# Fitting a minibinder to a DUF2259 protein

How can a small protein cover a broad, greasy surface while also satisfying the polar groups around it? That was the problem posed by a DUF2259 domain-containing protein from Sphingomonadaceae, whose site combined helices rich in leucine, isoleucine and methionine with charged residues on strands and loops.

Target sequence: MRRTLKLTAAAALLLITSAAQAGLRAIYIDVRQSKQLQIDVHDNGDARIAEVGTEDYGLLIGGEFYIVDVEGGKPTVARLKDVATAIDQVLPPIFKGLLDKVQMPPSKLRVEAGEAGEAGGREGRVYHVRGLDSSDPNKATDYLISRDADLKPVGAVLEQFMNASLVPAAPLIGDMAPALIAETHTIFALGTPIDVGGRFRLNLAGKAAFPGAYFRLPAQPQTVAQLVAAMKLSMVKTEEK

Starting 64-residue binder: MVEQLFKYFKKLKKKLKKKGFSPKFLKYLGRIFKKYSSKIFQRLFQLFFPEKDDYSPFDIFLED

This is the structural model for those sequences.
């Protein structure tokens, strides 16, 4: 009886530790193109983002961002910081001297709270955000923002992936990156966006369980040297065209 | 934010042309950034800032 109980308890513990990982799934829809974006958030803060119907995805694991591209069923992985390092290495030195002399005017968003609203079964408040388009500075983009506590991890992950989108460009944009991150935060500090401009809308969000390896790298990340080599091959292909 | 990034890339492209960088090199940059920025991240950028319908800032380097 004690051996049977130990084996049963050990098997149950192994199943629990190797079984589904708990978290949250949110699905947003682009109502113009009828495409869906899936955001999966582990309870520990790790995350995965993918366009539904595609094999490629982004990962957030332990605070690090990765791109996973799948071709012919074979995944390749790149850490976004290593992508930025590789881009910096392929830029000619004289190019970098030119970047320091490119200036942009400061941009400040104007945020005005509006009416209550609803999307994806969630209540929120509309915010009229002006200053996104300097050619029409009084044009507002409406952000419906939810303050639901259970959506906060989705909002945090969305902001983190938005900021991650700037990482490959960091060698080109320099001091603009902190400013762009700050402007993005102005919106996400209000709460979780659930309708952006009547186009990007939360369809559903709820508790989810994920396979045990769902938030793990499917392959070893490419090294900086491998990324540089791949970028140099892309240069050769550009010259042939 | 997004408009500022577009204006920045347009100014950078003009400055690079003035300093003698070729259209081929500019296209190389655009292709590198689009390939290694992931379509998912670019999609998020476009959807959360919908003023630039389906047009990435990196597309500026692909144009003549």
């Amino acid at each position: 009886m004690r051996r049977t109980l130990k084996l049963t308890a050990a098997a149950a513990l192994l199943l629990i530790t190797s079984a589904a990982q708990a978290g949250l799934r949110a699905i947003y829809i682009d109502v113009r193109q009828s495409k869906q974006l899936q955001i999966d958030v582990h309870d520990n803060g790790d995350a995965r983002i993918a366009e539904v119907g595609t094999e490629d995805y982004g990962l957030l694991i332990g605070g690090e961002f990765y791109i996973v591209d799948v071709e012919g069923g074979k995944p390749t992985v790149a850490r976004l910081k290593d992508v930025a390092t590789a881009i910096d290495q392929v830029l000619p030195p004289i190019f970098k001297g030119l970047l320091d002399k490119v200036q942009m005017p400061p941009s400040k968003l104007r945020v005005e709270a509006g009416e209550a609203g609803e999307a994806g079964g969630r209540e929120g408040r509309v915010y009229h955000v002006r200053g996104l388009d300097s050619s029409d500075p009084n044009k507002a983009t409406d952000y419906l923002i939810s303050r639901d506590a259970d959506l906060k991890p989705v909002g945090a992950v969305l902001e983190q992936f938005m900021n991650a989108s700037l990482v490959p460009a960091a060698p080109l944009i320099g001091d603009m990156a902190p400013a762009l991150i700050a402007e993005t935060h102005t919106i996400f500090a209000l709460g979780t966006p659930i309708d952006v401009g009547g186009r990007f809308r939360l369809n559903l969000a709820g508790k989810a369980a994920f396979p045990g390896a769902y938030f793990r790298l499917p392959a070893q990340p490419q090294t900086v040297a491998q990324l540089v080599a791949a970028m140099k091959l892309s240069m050769v292909k550009t010259e042939e065209k | 934010m997004v408009e500022q990034l577009f204006k920045y890339f347009k100014k950078l492209k003009k400055k690079l042309k003035k300093k003698g960088f070729s259209p081929k090199f500019l296209k190389y940059l655009g292709r590198i950034f689009k390939k290694y920025s992931s379509k998912i991240f670019q999609r998020l950028f476009q959807l959360f800032f919908p003023e630039k319908d389906d047009y990435s800032p990196f597309d500026i380097f692909l144009e003549d």

All structures and binding outcomes here were computed, not measured. Each candidate was built from the best design so far, called the reference, and replaced it only if predicted to bind better. Residues belong to the binder unless identified as the target's.

## 1. Gln4Ile and Asp53Glu

For Gln4Ile with Asp53Glu, the predicted outcome was essentially unchanged affinity. In helix 1, isoleucine only grazed the target, as glutamine had. In the loop, Glu53 preserved the negative charge and the salt bridge to target Arg32.

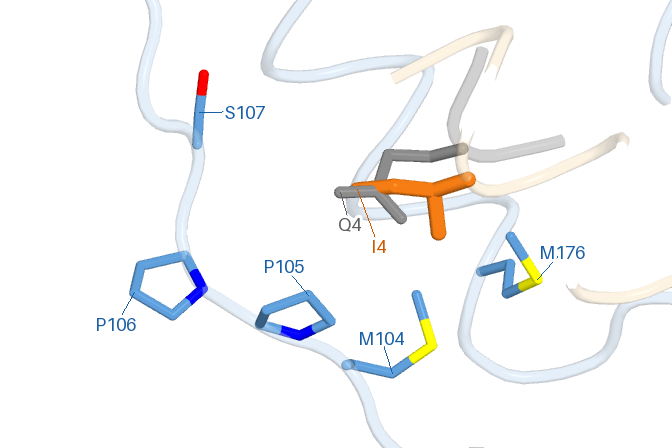
Gln4Ile near target Pro105 and Met176, with the old side chain gray, the new one orange and target residues blue. The close-ups each come from a single predicted structure, whose polar contacts are dashed; a bond that most other predictions lack is treated as absent in the text.

## 2. Glu3Gln, Tyr36Leu and Leu44Phe

This candidate's modelled affinity was far lower than the reference's. Glu3 had rested against target Asp133 and Ser134, Tyr36 against target Val83, Leu227 and Met231, and Leu44 among target Leu158, Phe161, Met162 and Phe200. Phenylalanine may have crowded that pocket, but the candidate could not be placed reliably, leaving the cause unclear.

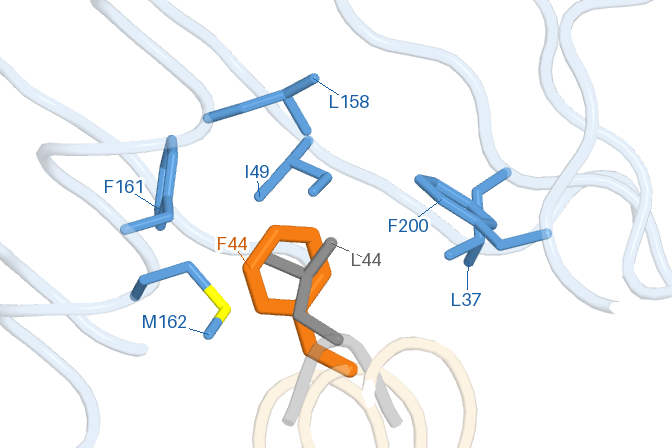
Leu44Phe with target Leu158, Phe161, Met162 and Phe200.

## 3. Leu44Met, Phe48Tyr and Pro50Asp

These mutations made a weaker predicted binder. In helix 3, Met44 traded target Phe161 and Phe200 for Leu37 and Ile49. Tyr48 left the target's Phe188, Pro193, Val196 and Phe200 for its Thr184 and Ile187, perhaps because burying a hydroxyl among hydrocarbons is costly. Asp50 lost proline's packing against target Thr141 and Val196.

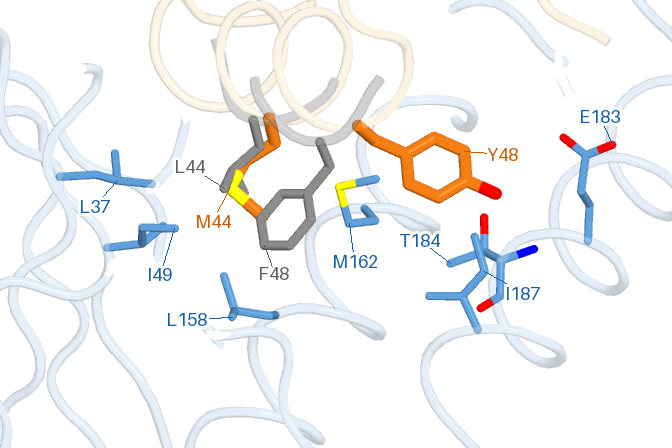
Phe48Tyr and Leu44Met with target Leu37, Met162, Thr184 and Ile187.

## 4. Lys11Gln and Tyr28Trp

The Lys11Gln and Tyr28Trp candidate showed better computed binding and became the reference. Lys11 had lacked a steady partner, whereas glutamine touched target Val102 and hydrogen-bonded to the backbone of target Gln103. In helix 2, Trp28 kept tyrosine's hydrogen bond to the target's Met231 backbone while its larger ring reached target Val90 and Thr238. Either mutation could have supplied the gain.

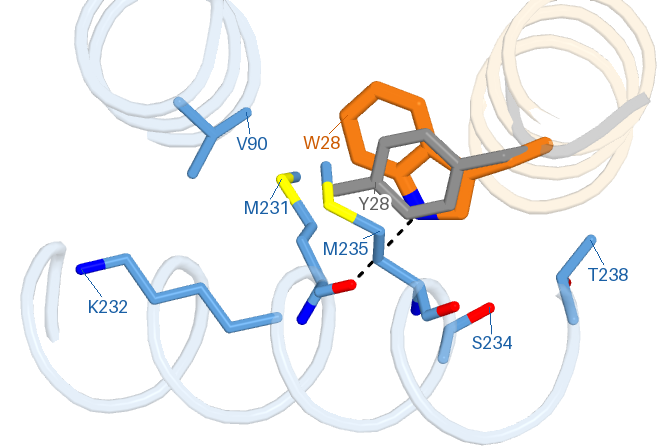
Tyr28Trp with target Val90, Met231, Met235 and Thr238.

## 5. Phe25Gly and Phe49Leu

With Phe25Gly and Phe49Leu, binding was expected to fall. Phe25 in helix 2 had covered target Pro92 and Phe95, and Phe49 in the loop had met target Leu132. Neither replacement held a steady contact, and glycine may also have loosened the helix.

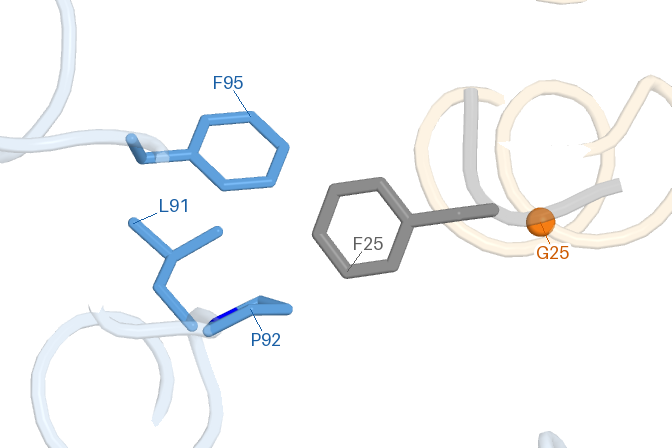
Phe25Gly with target Leu91, Pro92 and Phe95.

## 6. Phe41Tyr and Asp53Met

The prediction for Phe41Tyr with Asp53Met was little change in affinity. Tyr41 kept a ring against target Leu80, Phe161 and Ser165 and added a hydrogen bond to the target's Tyr66 backbone. Met53 gave up salt bridges to target Arg32 and Arg199. The effects may have been small or may have cancelled.

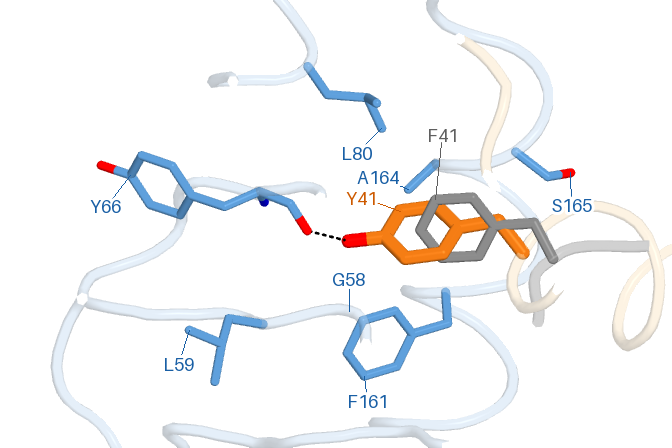
Phe41Tyr with target Tyr66, Leu80 and Phe161.

## 7. Gln4Arg, Lys39Arg and Phe48Met

Modelled affinity was higher with these mutations, and all three were carried forward. Arg4 kept glutamine's hydrogen bond to the target's Pro105 backbone and added a salt bridge to target Glu183. Arg39 paired with target Glu51, where lysine had found no lasting partner.

Met48 exchanged packing against target Tyr143 and Ile187 for Pro193, Val196 and Phe200, suggesting that a flexible, nonpolar chain suited this pocket. No mutation's share was isolated.

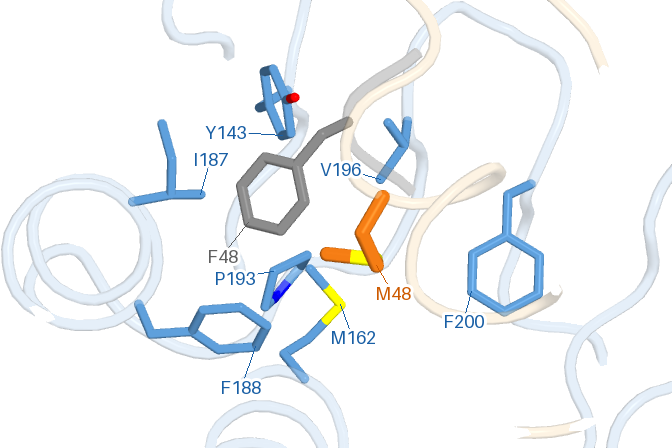
Phe48Met with target Phe188, Pro193, Val196 and Phe200.

## 8. Met1Asn, Ile40Arg and Phe41Lys

Built from the new reference, this candidate was a much weaker predicted binder. Asn1 lost methionine's contact with target Leu180. Arg40 shifted from target Leu37, Ala50 and Glu51 toward Tyr57 and Gly58. Lys41 retained only target Ser165, abandoning the target's Ile49, Leu80 and Phe161. Putting two charges on the hydrophobic face of helix 3 was probably costly.

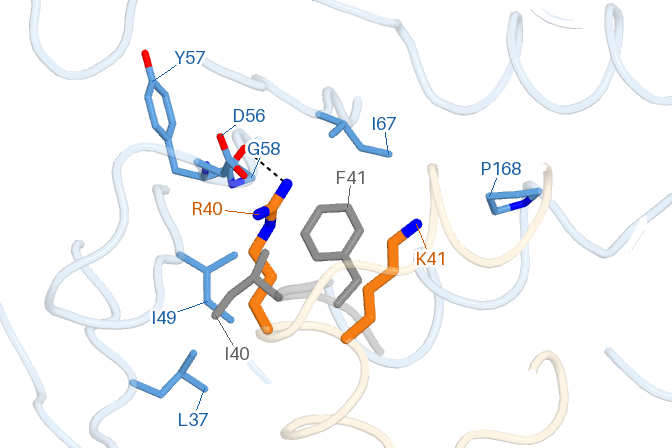
Ile40Arg and Phe41Lys with target Ile49, Tyr57 and Gly58.

## 9. Met1Gln, Phe25Ile and Ile32Leu

This candidate showed far poorer computed binding. Gln1 gained a hydrogen bond to the target's Pro105 backbone, but nearby Arg4 lost its salt bridge. Ile25 touched target Glu239 instead of Pro92, Phe95 and Met235, while Leu32 kept target Met231 but lost Ile87. Helix 2 seemed to need shape as well as hydrophobicity.

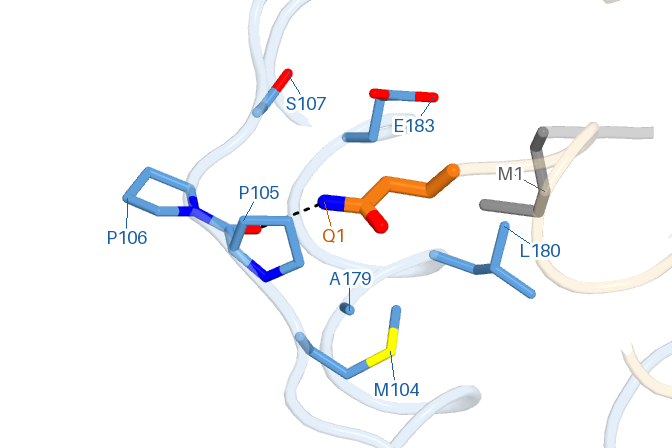
Met1Gln near target Pro105, Leu180 and Glu183, with the old binder laid onto the new pose.

## 10. Leu12Thr, Phe33Gln and Phe45Ile

For this trio, binding was expected to stay about level. Thr12 kept target Leu99 but lost Val102. Gln33 gave up target Ile87 and hydrogen-bonded to the target's Pro168 backbone. Ile45 stayed against target Ser165 and added Met162, possibly offsetting the lost packing.

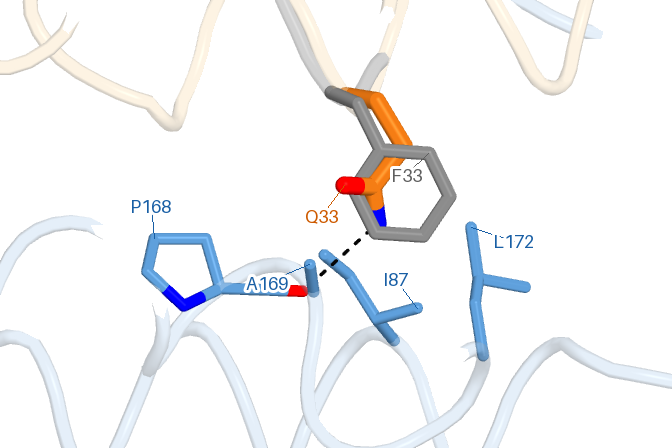
Phe33Gln with target Ile87, Pro168, Ala169 and Leu172.

## 11. Phe41Val and Leu44Gln

Phe41Val with Leu44Gln brought a predicted loss of affinity. Valine, like lysine earlier, reached only target Ser165. Gln44 hydrogen-bonded to the target's Leu158 backbone but lost target Leu37 and Phe200. That bond apparently could not repay removing a ring and placing an amide in greasy surroundings.

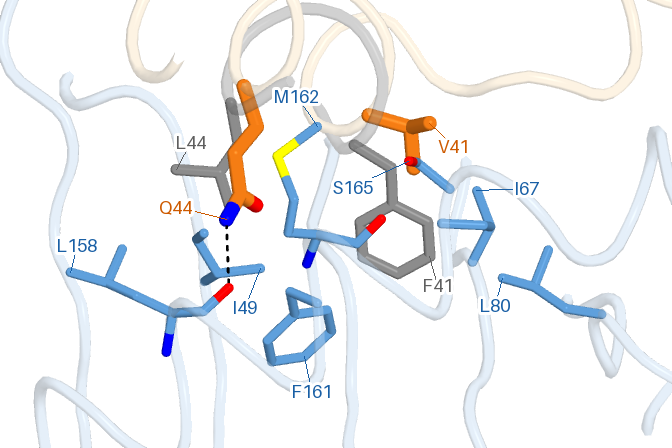
Leu44Gln and Phe41Val with target Leu158, Phe161 and Ser165.

## 12. Leu5Trp and Glu51Met

With Leu5Trp and Glu51Met, modelled affinity was lower than the reference's. Trp5 kept leucine's contact with target Leu180 and added Leu166, Ala169 and Ile173. Met51 merely brushed target Leu132 and Asp133, where glutamate had packed. The bulky ring may have fitted poorly, or the looser loop may have outweighed it.

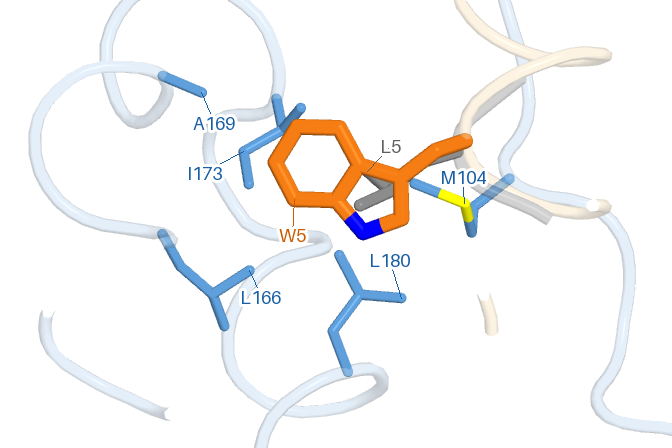
Leu5Trp with target Leu166, Ile173 and Leu180.

## 13. Lys19Ala and Ser38Gly

Lys19Ala and Ser38Gly made a stronger predicted binder, which became the reference. Ala19 still met target Leu98, now without a charge. Gly38, in the loop before helix 3, largely released target Ile67, which Phe41 picked up, while Ile40 regained target Tyr57. Glycine may have let the helix settle, although alanine could also have contributed.

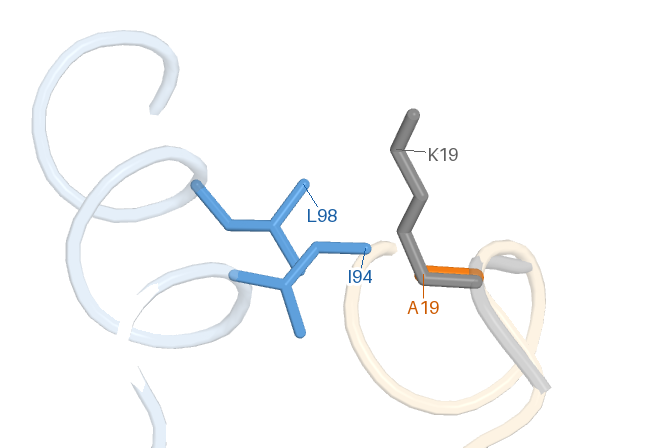
Lys19Ala with target Ile94 and Leu98.

## 14. Arg4Gln and Phe25Val

The Arg4Gln and Phe25Val candidate showed poorer computed binding. Gln4 kept the hydrogen bond to target Pro105 but lost the salt bridge to target Glu183. Val25 made no steady contact, presumably being too short to reach the target's Pro92, Phe95 and Met235.

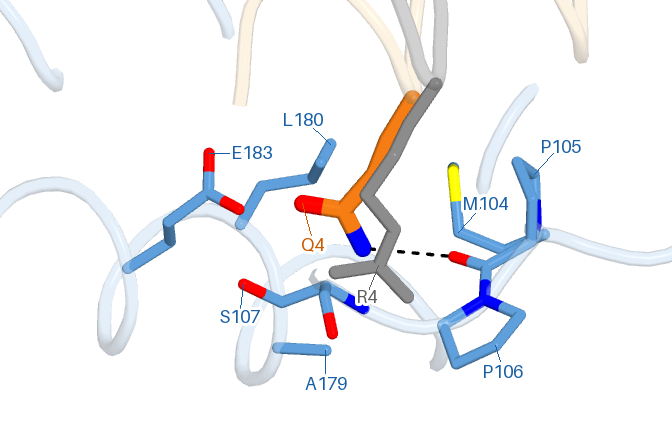
Arg4Gln with target Pro105, Leu180 and Glu183.

## 15. Phe33Ile and Pro50Leu

With Phe33Ile and Pro50Leu, binding was expected to hold roughly steady. Ile33 retained only target Leu172, and Leu50 lost target Thr141 and Val196. The contacts did not explain why these losses were tolerated.

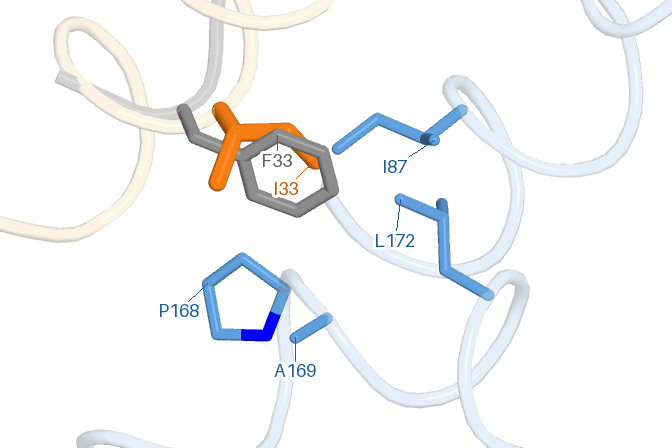
Phe33Ile with target Ile87, Pro168, Ala169 and Leu172.

## 16. Leu29Met, Glu51Asn and Asp54Leu

The predicted outcome of these mutations was reduced affinity. Met29 preserved leucine's contacts with target Phe95 and Leu172. Asn51 lost glutamate's hydrogen bonds to target Ser134, and Leu54 lost salt bridges to target Arg32 and Arg199, making the loop the likelier cause.

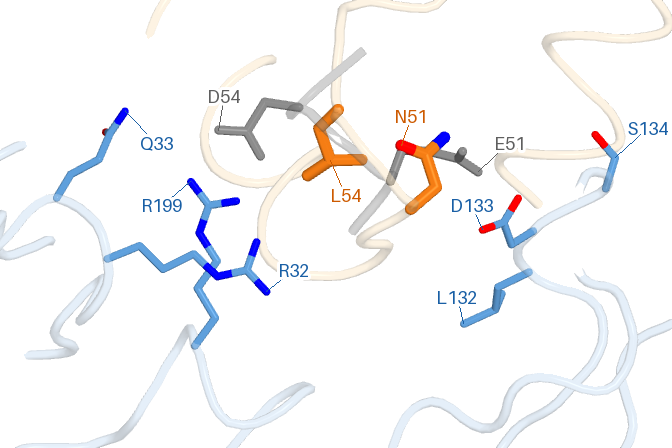
Glu51Asn and Asp54Leu with target Arg32, Ser134 and Arg199.

## The final design and the target's preferences

Candidate 13 was the best overall, with far better predicted binding than the start. It carried Gln4Arg, Lys11Gln, Lys19Ala, Tyr28Trp, Ser38Gly, Lys39Arg and Phe48Met, and its interface was modelled with confidence.

Final sequence: MVERLFKYFKQLKKKLKKAGFSPKFLKWLGRIFKKYSGRIFQRLFQLMFPEKDDYSPFDIFLED

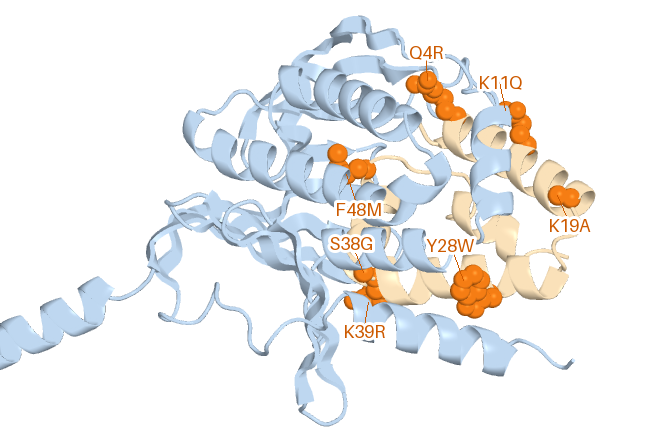
The final complex, with the target pale blue, the binder pale orange and side chains that differ from the start as orange spheres.

Because mutations always came in groups, preferences at single positions remained inferences. The predictions favored a hydrophobic face on helix 3, with isoleucine at 40, an aromatic ring at 41, leucine at 44 and methionine at 48. On helix 2 they favored phenylalanine at 25 and tryptophan at 28.

Around this core, they favored polar side chains with partners: arginines at 4 and 39 facing target glutamates, glutamine at 11 reaching the target backbone, and acids at 51 and 54. Small residues suited 19 and 38, while 33 and 53 tolerated substitution. The predictions argued against shrinking Phe25, charging positions 40 and 41, replacing Leu44 or stripping the loop of its polar contacts.